# Nanobody variants against a bacterial glutathione S-transferase

The target is a bacterial glutathione S-transferase: MTAPFILHIVPRSAWETAQSAGSYRGDTLDTEGFIHCSTVAQVLGPANIRFHGQQDLLLLRIDAGKVRSEIIYEDCYDSGDVFPHIYGLLNLDAVTEVIDFPPNQDGSFSLPSSLRG

The starting nanobody, numbered sequentially along its chain: QLQLVESGGGLVQAGGSLRLSCTASGFAHAMGWFRQGPGKEREFVASIFVRVSITNYADSVKGRFTISRDNAKNTLYLQMNSLKSEDTAVYYCAAATLERLGDIRLPEQYDYWGKGTRVTVSS

Predicted starting complex, target first:
């Protein structure tokens, strides 16, 4: 059995700030009230729509069982899909892998090989 | 359909205090206060995210106003201290029932609005 995990797209500089601070707040917790996450099956949608062409992004692989804040799956986009949202700070010990997430030449994103399965 | 009912407005002398209330008929992701002064556009005052109790304030009110919520009564409060003539406005309670993208300080993030309560600060 594979441990349940969720993914979060973050700029490298924001992740570096979080490591110095001892926890990850993200850019949307204060403005939207939660941290946006995705399953592996979902992540390319938000990546291609919201992060098109952006360099120096990372994917955080997050062990859902280690996250201290509440995780709620909900449909904020009225899309018919529910996405995991972290309602609070993300404790860093829940992050099990940090994966480079560069765009393709055309600005779109592809799933990193370590997440293909 | 969410209903929002404000109360607590009135006339107060500069330097005084006033507490506004807003009762909501249902769940909201975030609630906030906006105000509109004479001849001015509606401006953000304060917000609270219901689940995490994270608050935001406009710079002009930070340190003087406190937003809070009574979960049991589903009631939003705005405690306004050290009031100034510049705080004279109609104050609107607003609710965002959808977990939407974008900045909660923007009025377009809120899908339900109260009718407003007038606050007048006399010099």
């Amino acid at each position: 059995m594979t441990a349940p995990f969720i993914l979060h797209i973050v700029p490298r500089s924001a992740w570096e700030t979080a490591q110095s601070a001892g926890s990850y707040r993200g850019d949307t917790l204060d403005t939207e009230g939660f941290i946006h996450c995705s399953t592996v099956a979902q992540v390319l949608g938000p990546a291609n729509i919201r992060f098109h062409g952006q360099q120096d992004l990372l994917l955080l692989r997050i062990d859902a069982g280690k996250v201290r804040s509440e995780i709620i799956y909900e449909d904020c986009y009225d899309s018919g899909d529910v996405f995991p949202h972290i309602y609070g700070l993300l404790n860093l010990d829940a992050v099990t892998e940090v994966i480079d997430f560069p765009p393709n030449q055309d600005g779109s994103f592809s799933l990193p090989s370590s997440l293909r399965g | 359909q969410l209903q929002l009912v404000e109360s607590g407005g009135g006339l107060v002398q500069a330097g005084g205090s006033l507490r506004l209330s807003c009762t909501a008929s249902g769940f909201a992701h975030a609630m906030g206060w906006f105000r509109q002064g004479p001849g001015k556009e509606r401006e953000f005052v304060a917000s609270i995210f219901v689940r995490v109790s994270i608050t935001n304030y406009a710079d002009s009110v930070k340190g003087r106003f406190t937003i809070s919520r009574d979960n049991a009564k589903n009631t939003l409060y705005l405690q306004m201290n050290s009031l100034k003539s510049e705080d004279t406005a109609v104050y609107y309670c607003a609710a965002a029932t959808l977990e939407r993208l974008g900045d909660i300080r923007l009025p377009e993030q809120y899908d339900y609005w109260g009718k407003g309560t007038r606050v007048t600060v006399s010099s």

Every structure and effect on binding reported here comes from computation, not experiment.

## 1. E99P

What E99P does to predicted binding is strengthen it greatly. The binder's E99 rests against target F34 and E74, which puts like charges close together. Proline keeps both contacts without the charge, so the gain plausibly comes from relieving repulsion with a compact, nonpolar residue. This candidate becomes the working design.

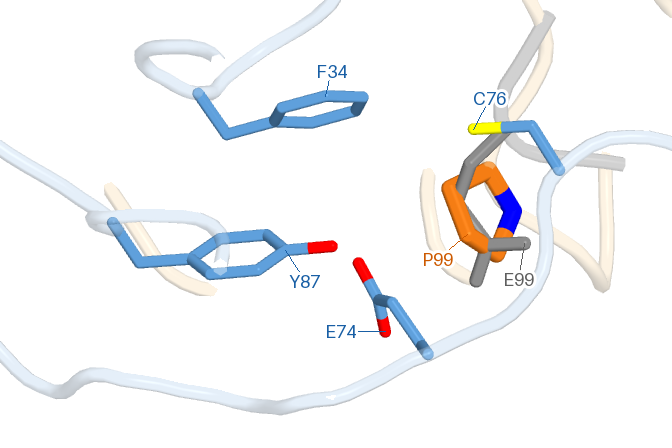
E99P, with the old side chain in gray, the new one in orange, and target F34, E74, C76 and Y87 in blue. Here and below, any dashes link polar atoms that lie close in one sampled model; the text goes by what most predictions agree on, which may be fewer bonds.

## 2. T97S/L101P

The T97S/L101P variant is predicted to bind about as well as the working design. Binder position 97 makes no lasting contact as either threonine or serine. At 101, leucine lies against target C76 and Y77, whereas proline reaches only Y77. Neither substitution is retained from this candidate.

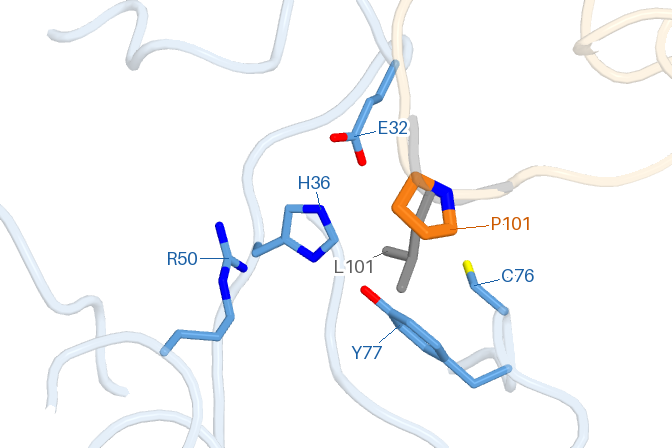
L101P beside target C76 and Y77.

## 3. L98R/L101P

The computed consequence of L98R/L101P for complex formation is a gain. Binder L98 has no steady partner, but arginine forms a salt bridge with target D78 and a hydrogen bond to the backbone of target D75. P101 here keeps leucine's contacts with target C76 and Y77. A cation suits this acidic loop and may explain the gain, although neither substitution is tested alone. Both join E99P in the working design.

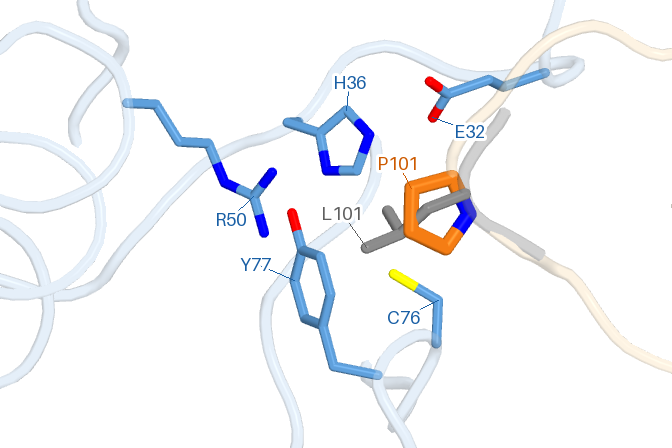
L101P among target H36, C76 and Y77.

## 4. P99V

P99V leaves predicted binding about as it is. Valine preserves proline's contacts with target F34 and E74 but misses C76. The position thus seems to accept a compact, nonpolar side chain without requiring the proline ring. The working design keeps P99.

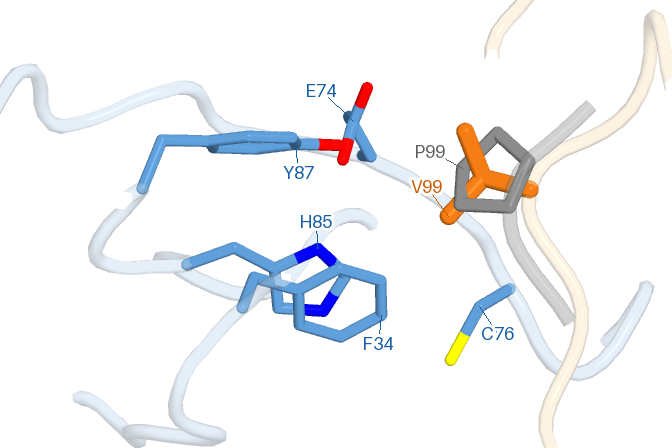
P99V near target F34, E74 and C76.

## 5. R51K/G102D

The R51K/G102D variant is expected to bind far worse. Lysine retains arginine's salt bridge to target E70 and its packing against I72 and Y87. Binder G102 hydrogen-bonds through its backbone to target E32, while aspartate only grazes T31 and E32; the binder's D103 now settles against target T31. An added carboxylate near E32 may be unfavorable, but the two substitutions cannot be separated. Both are discarded.

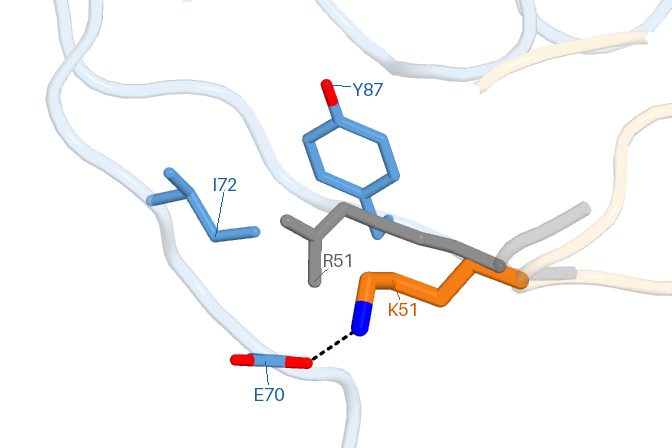
R51K with target E70, I72 and Y87.

## 6. P101W/I104N

For P101W/I104N, the modelled result is a large loss of binding. Tryptophan keeps the contact with target Y77 but exchanges C76 for target R50. Asparagine preserves the backbone hydrogen bond between binder position 104 and target T31. Excess bulk at 101, polarity at 104, or both could be responsible, and the working design is unchanged.

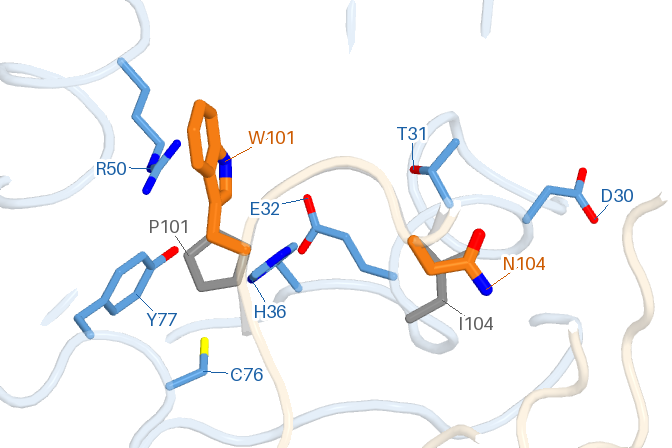
P101W/I104N with target T31, R50, C76 and Y77.

## 7. R51K/D103S

What R51K/D103S does to predicted binding is weaken it sharply. Lysine again keeps arginine's partners, and serine gives up only a glancing contact with target T31. Nearby, however, binder P101 leaves target C76, and binder G102 and I104 lose their backbone hydrogen bonds to target E32 and T31. D103 may help shape this binder loop, but R51K, shared with candidate 5, could also be costly. Neither is kept.

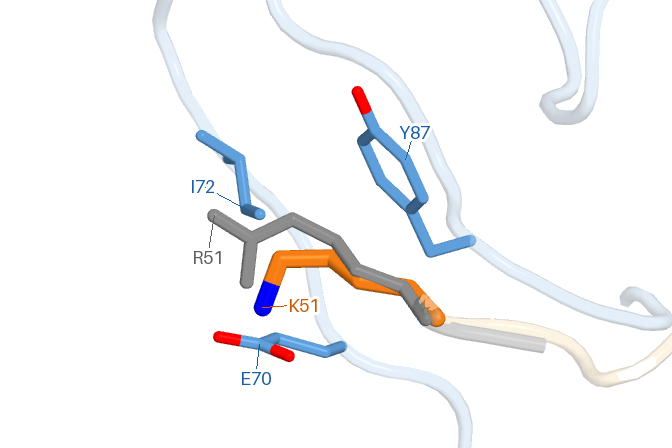
R51K alongside target E70, I72 and Y87.

## 8. I104L

The I104L variant is predicted to bind much more weakly. The backbone hydrogen bond to target T31 disappears, leaving leucine without a stable contact. Binder F49 and N56 also lose their hold on target D30, and binder P101 on target C76. Since the two side chains are isomers, shape is the likely cause: β-branched isoleucine may hold the backbone in position for pairing. I104 stays.

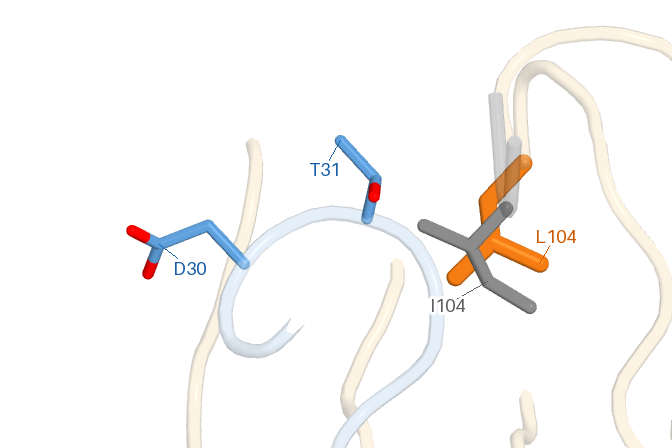
I104L next to target D30 and T31.

## 9. V52T/I104P

V52T/I104P brings a large computed loss in complex formation. Threonine still touches target Y87, as valine does. Proline, which lacks an amide hydrogen, rests against target T31 without the backbone hydrogen bond. Binder H29, R51 and N56 also lose their respective interactions with target Y87, E70 and D30. Either substitution may contribute to this disruption, and both are dropped.

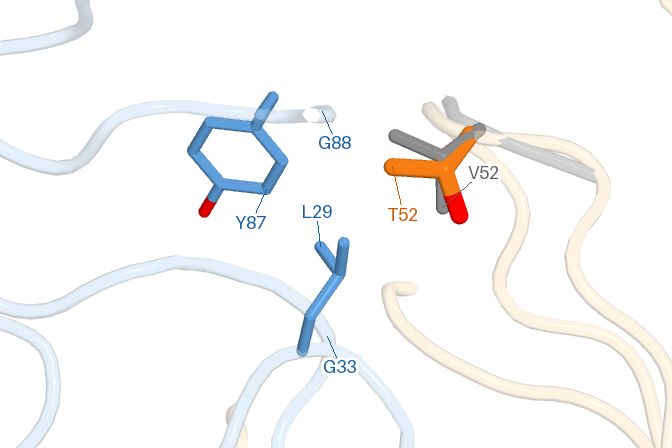
V52T among target L29, G33, Y87 and G88.

## 10. V52F

V52F weakens predicted binding greatly. Phenylalanine keeps valine's contact with target Y87 and extends to G88, while binder D103 moves against target T31. These added contacts do not explain the loss, though the ring may be too large to sit comfortably here. The working design retains V52.

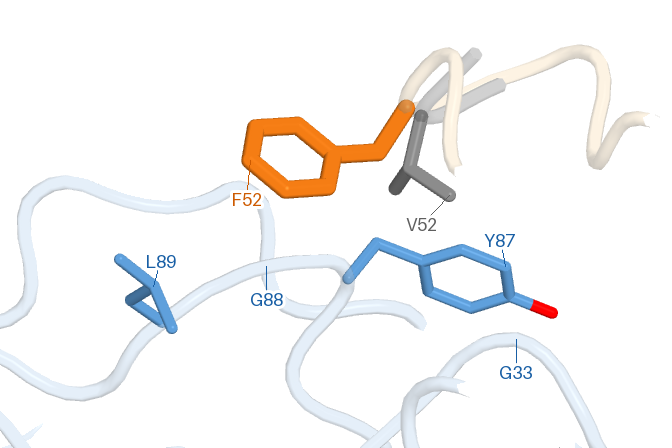
V52F beside target Y87, G88 and L89.

## 11. P99K

The P99K variant is expected to bind far less well. Lysine still touches target F34 and C76, and gains a salt bridge with E74 and a hydrogen bond to Y87. In exchange, binder H29 leaves target Y87, binder P101 leaves target C76, and binder G102 loses its bond to target E32. Accommodating a long side chain apparently costs more than the complementary charge returns, and P99 remains.

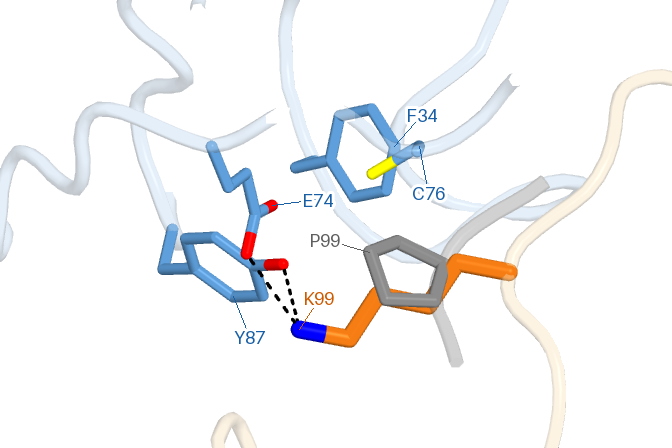
P99K with target F34, E74, C76 and Y87.

## 12. R51L

The predicted consequence of R51L for complex formation is a loss. Leucine keeps the contact with target Y87 but forfeits the salt bridge to E70 and the packing against I72. Arginine probably suits this site because it offers both a long aliphatic stem and a charged tip. It stays in the working design.

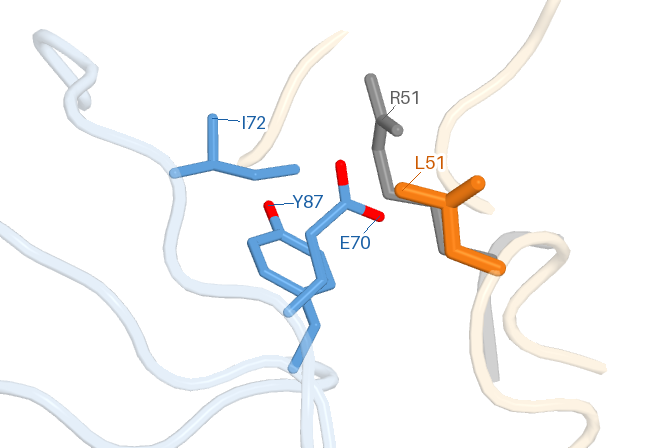
R51L near target E70, I72 and Y87.

## 13. H29E/D103Q

What H29E/D103Q does to computed binding is weaken it severely. In the working design, H29 hydrogen-bonds to the backbone of target E32 and lies against F34 and Y87, while binder D103 merely brushes target T31. The candidate cannot be placed reliably on the target, so its contacts are unknown. Glutamate may be ill suited to this aromatic and acidic site, but its effect is not isolated. Neither substitution is adopted.

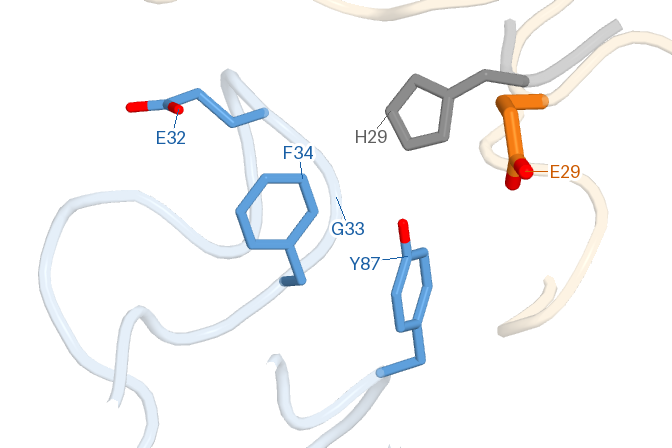
H29E with target E32, G33, F34 and Y87.

## 14. F49L

The F49L variant is predicted to bind much worse. Phenylalanine spans target D30, T31, E32 and G33, and leucine no longer reaches E32. The hydrogen bonds from binder N56 and G102 also vanish, as does the contact between binder P101 and target C76. The broad ring seems to seat the target loop for neighboring interactions. F49 is retained.

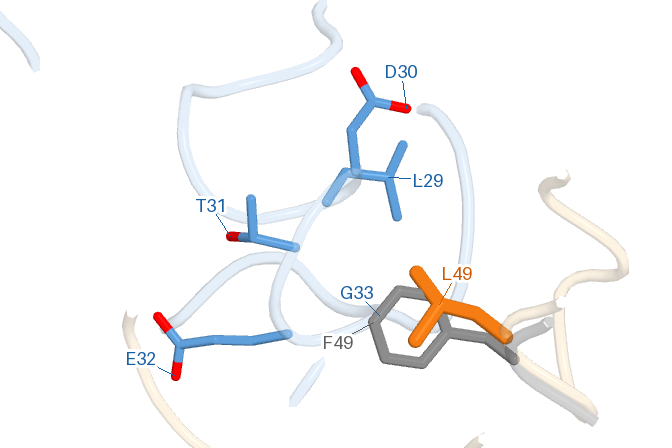
F49L along target residues L29 to G33.

## 15. P99M

For P99M, the modelled outcome is a large drop in binding. Methionine touches target F34 and C76 but not E74, and binder P101 again parts from target C76. Because methionine is uncharged, the result suggests that length or flexibility is itself a liability here, consistent with proline and valine outranking glutamate and lysine. The working design keeps proline.

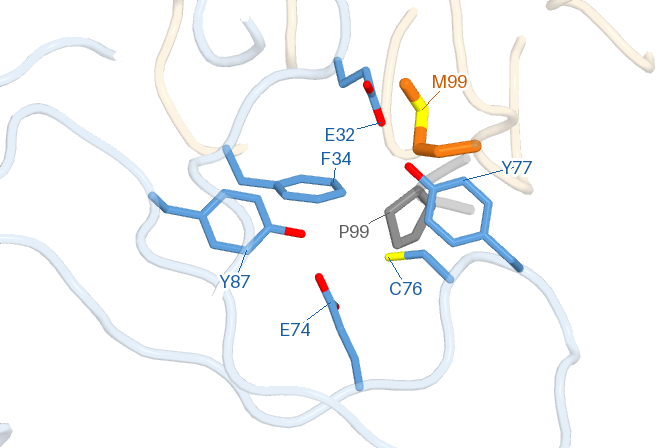
P99M among target F34, E74, C76 and Y87.

## 16. V52T/T97S

V52T/T97S weakens predicted binding. T52 maintains the contact with target Y87, and binder position 97 still has no steady partner. Binder D103 gains packing against target T31, while binder P101 and G102 lose their interactions with target C76 and E32. A hydroxyl may be unwelcome at 52, since T97S is tolerated in candidate 2, but neither substitution is tested alone. Both are set aside.

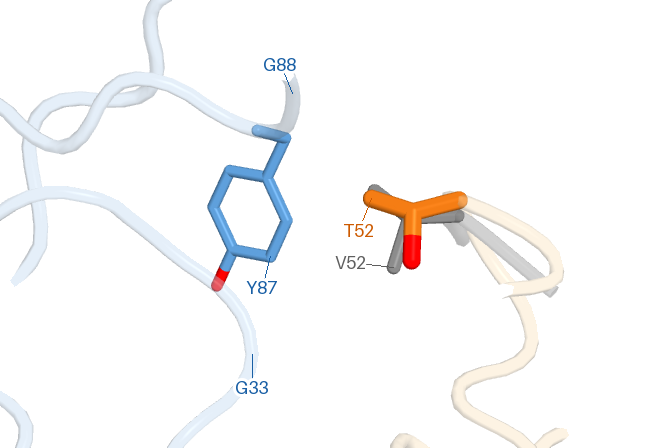
V52T near target G33, Y87 and G88.

## The final design and the target's preferences

The best design overall is candidate 3, which carries L98R/E99P/L101P relative to the start. Its interface is modelled with confidence, and it is predicted to bind far better than the starting nanobody.

Its sequence: QLQLVESGGGLVQAGGSLRLSCTASGFAHAMGWFRQGPGKEREFVASIFVRVSITNYADSVKGRFTISRDNAKNTLYLQMNSLKSEDTAVYYCAAATRPRPGDIRLPEQYDYWGKGTRVTVSS

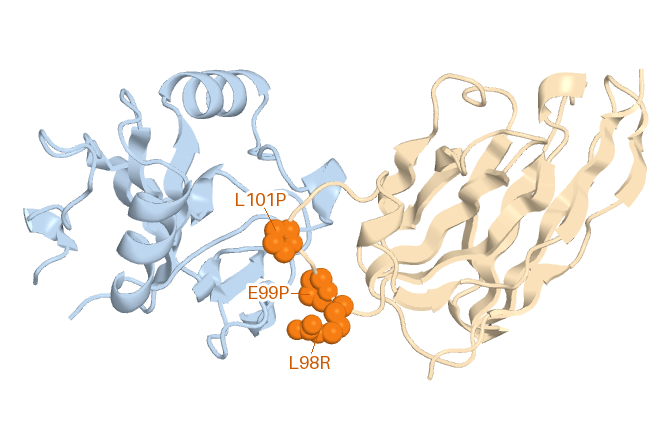
The whole final complex, with the target in pale blue, the binder in pale orange, and the side chains of L98R/E99P/L101P as orange spheres.

The predictions favor a binder that grips the target loop from L29 to F34 through both packing and backbone hydrogen bonds. Binder H29, N56, G102 and I104 supply those bonds, while F49 and I54 cover the loop. An aromatic ring at 49 and isoleucine at 104 are each strongly preferred to leucine.

Binder position 99, facing target F34 and E74, does best with compact, nonpolar proline or valine. Valine suits position 52 against target Y87, and proline or leucine fits 101 against target C76 and Y77. Arginine is favored at 51, opposite target E70, and probably at 98, opposite target D78.

The predictions disfavor long side chains at 99, whatever their charge, and a bulky ring at 52. Acidic residues at 29 or 102, lysine at 51, threonine at 52, tryptophan at 101, asparagine or proline at 104, and replacements for D103 are also suspect, though they appear only in paired substitutions. On this surface, an extra contact seems worth little if it unsettles the backbone hydrogen bonds already in place.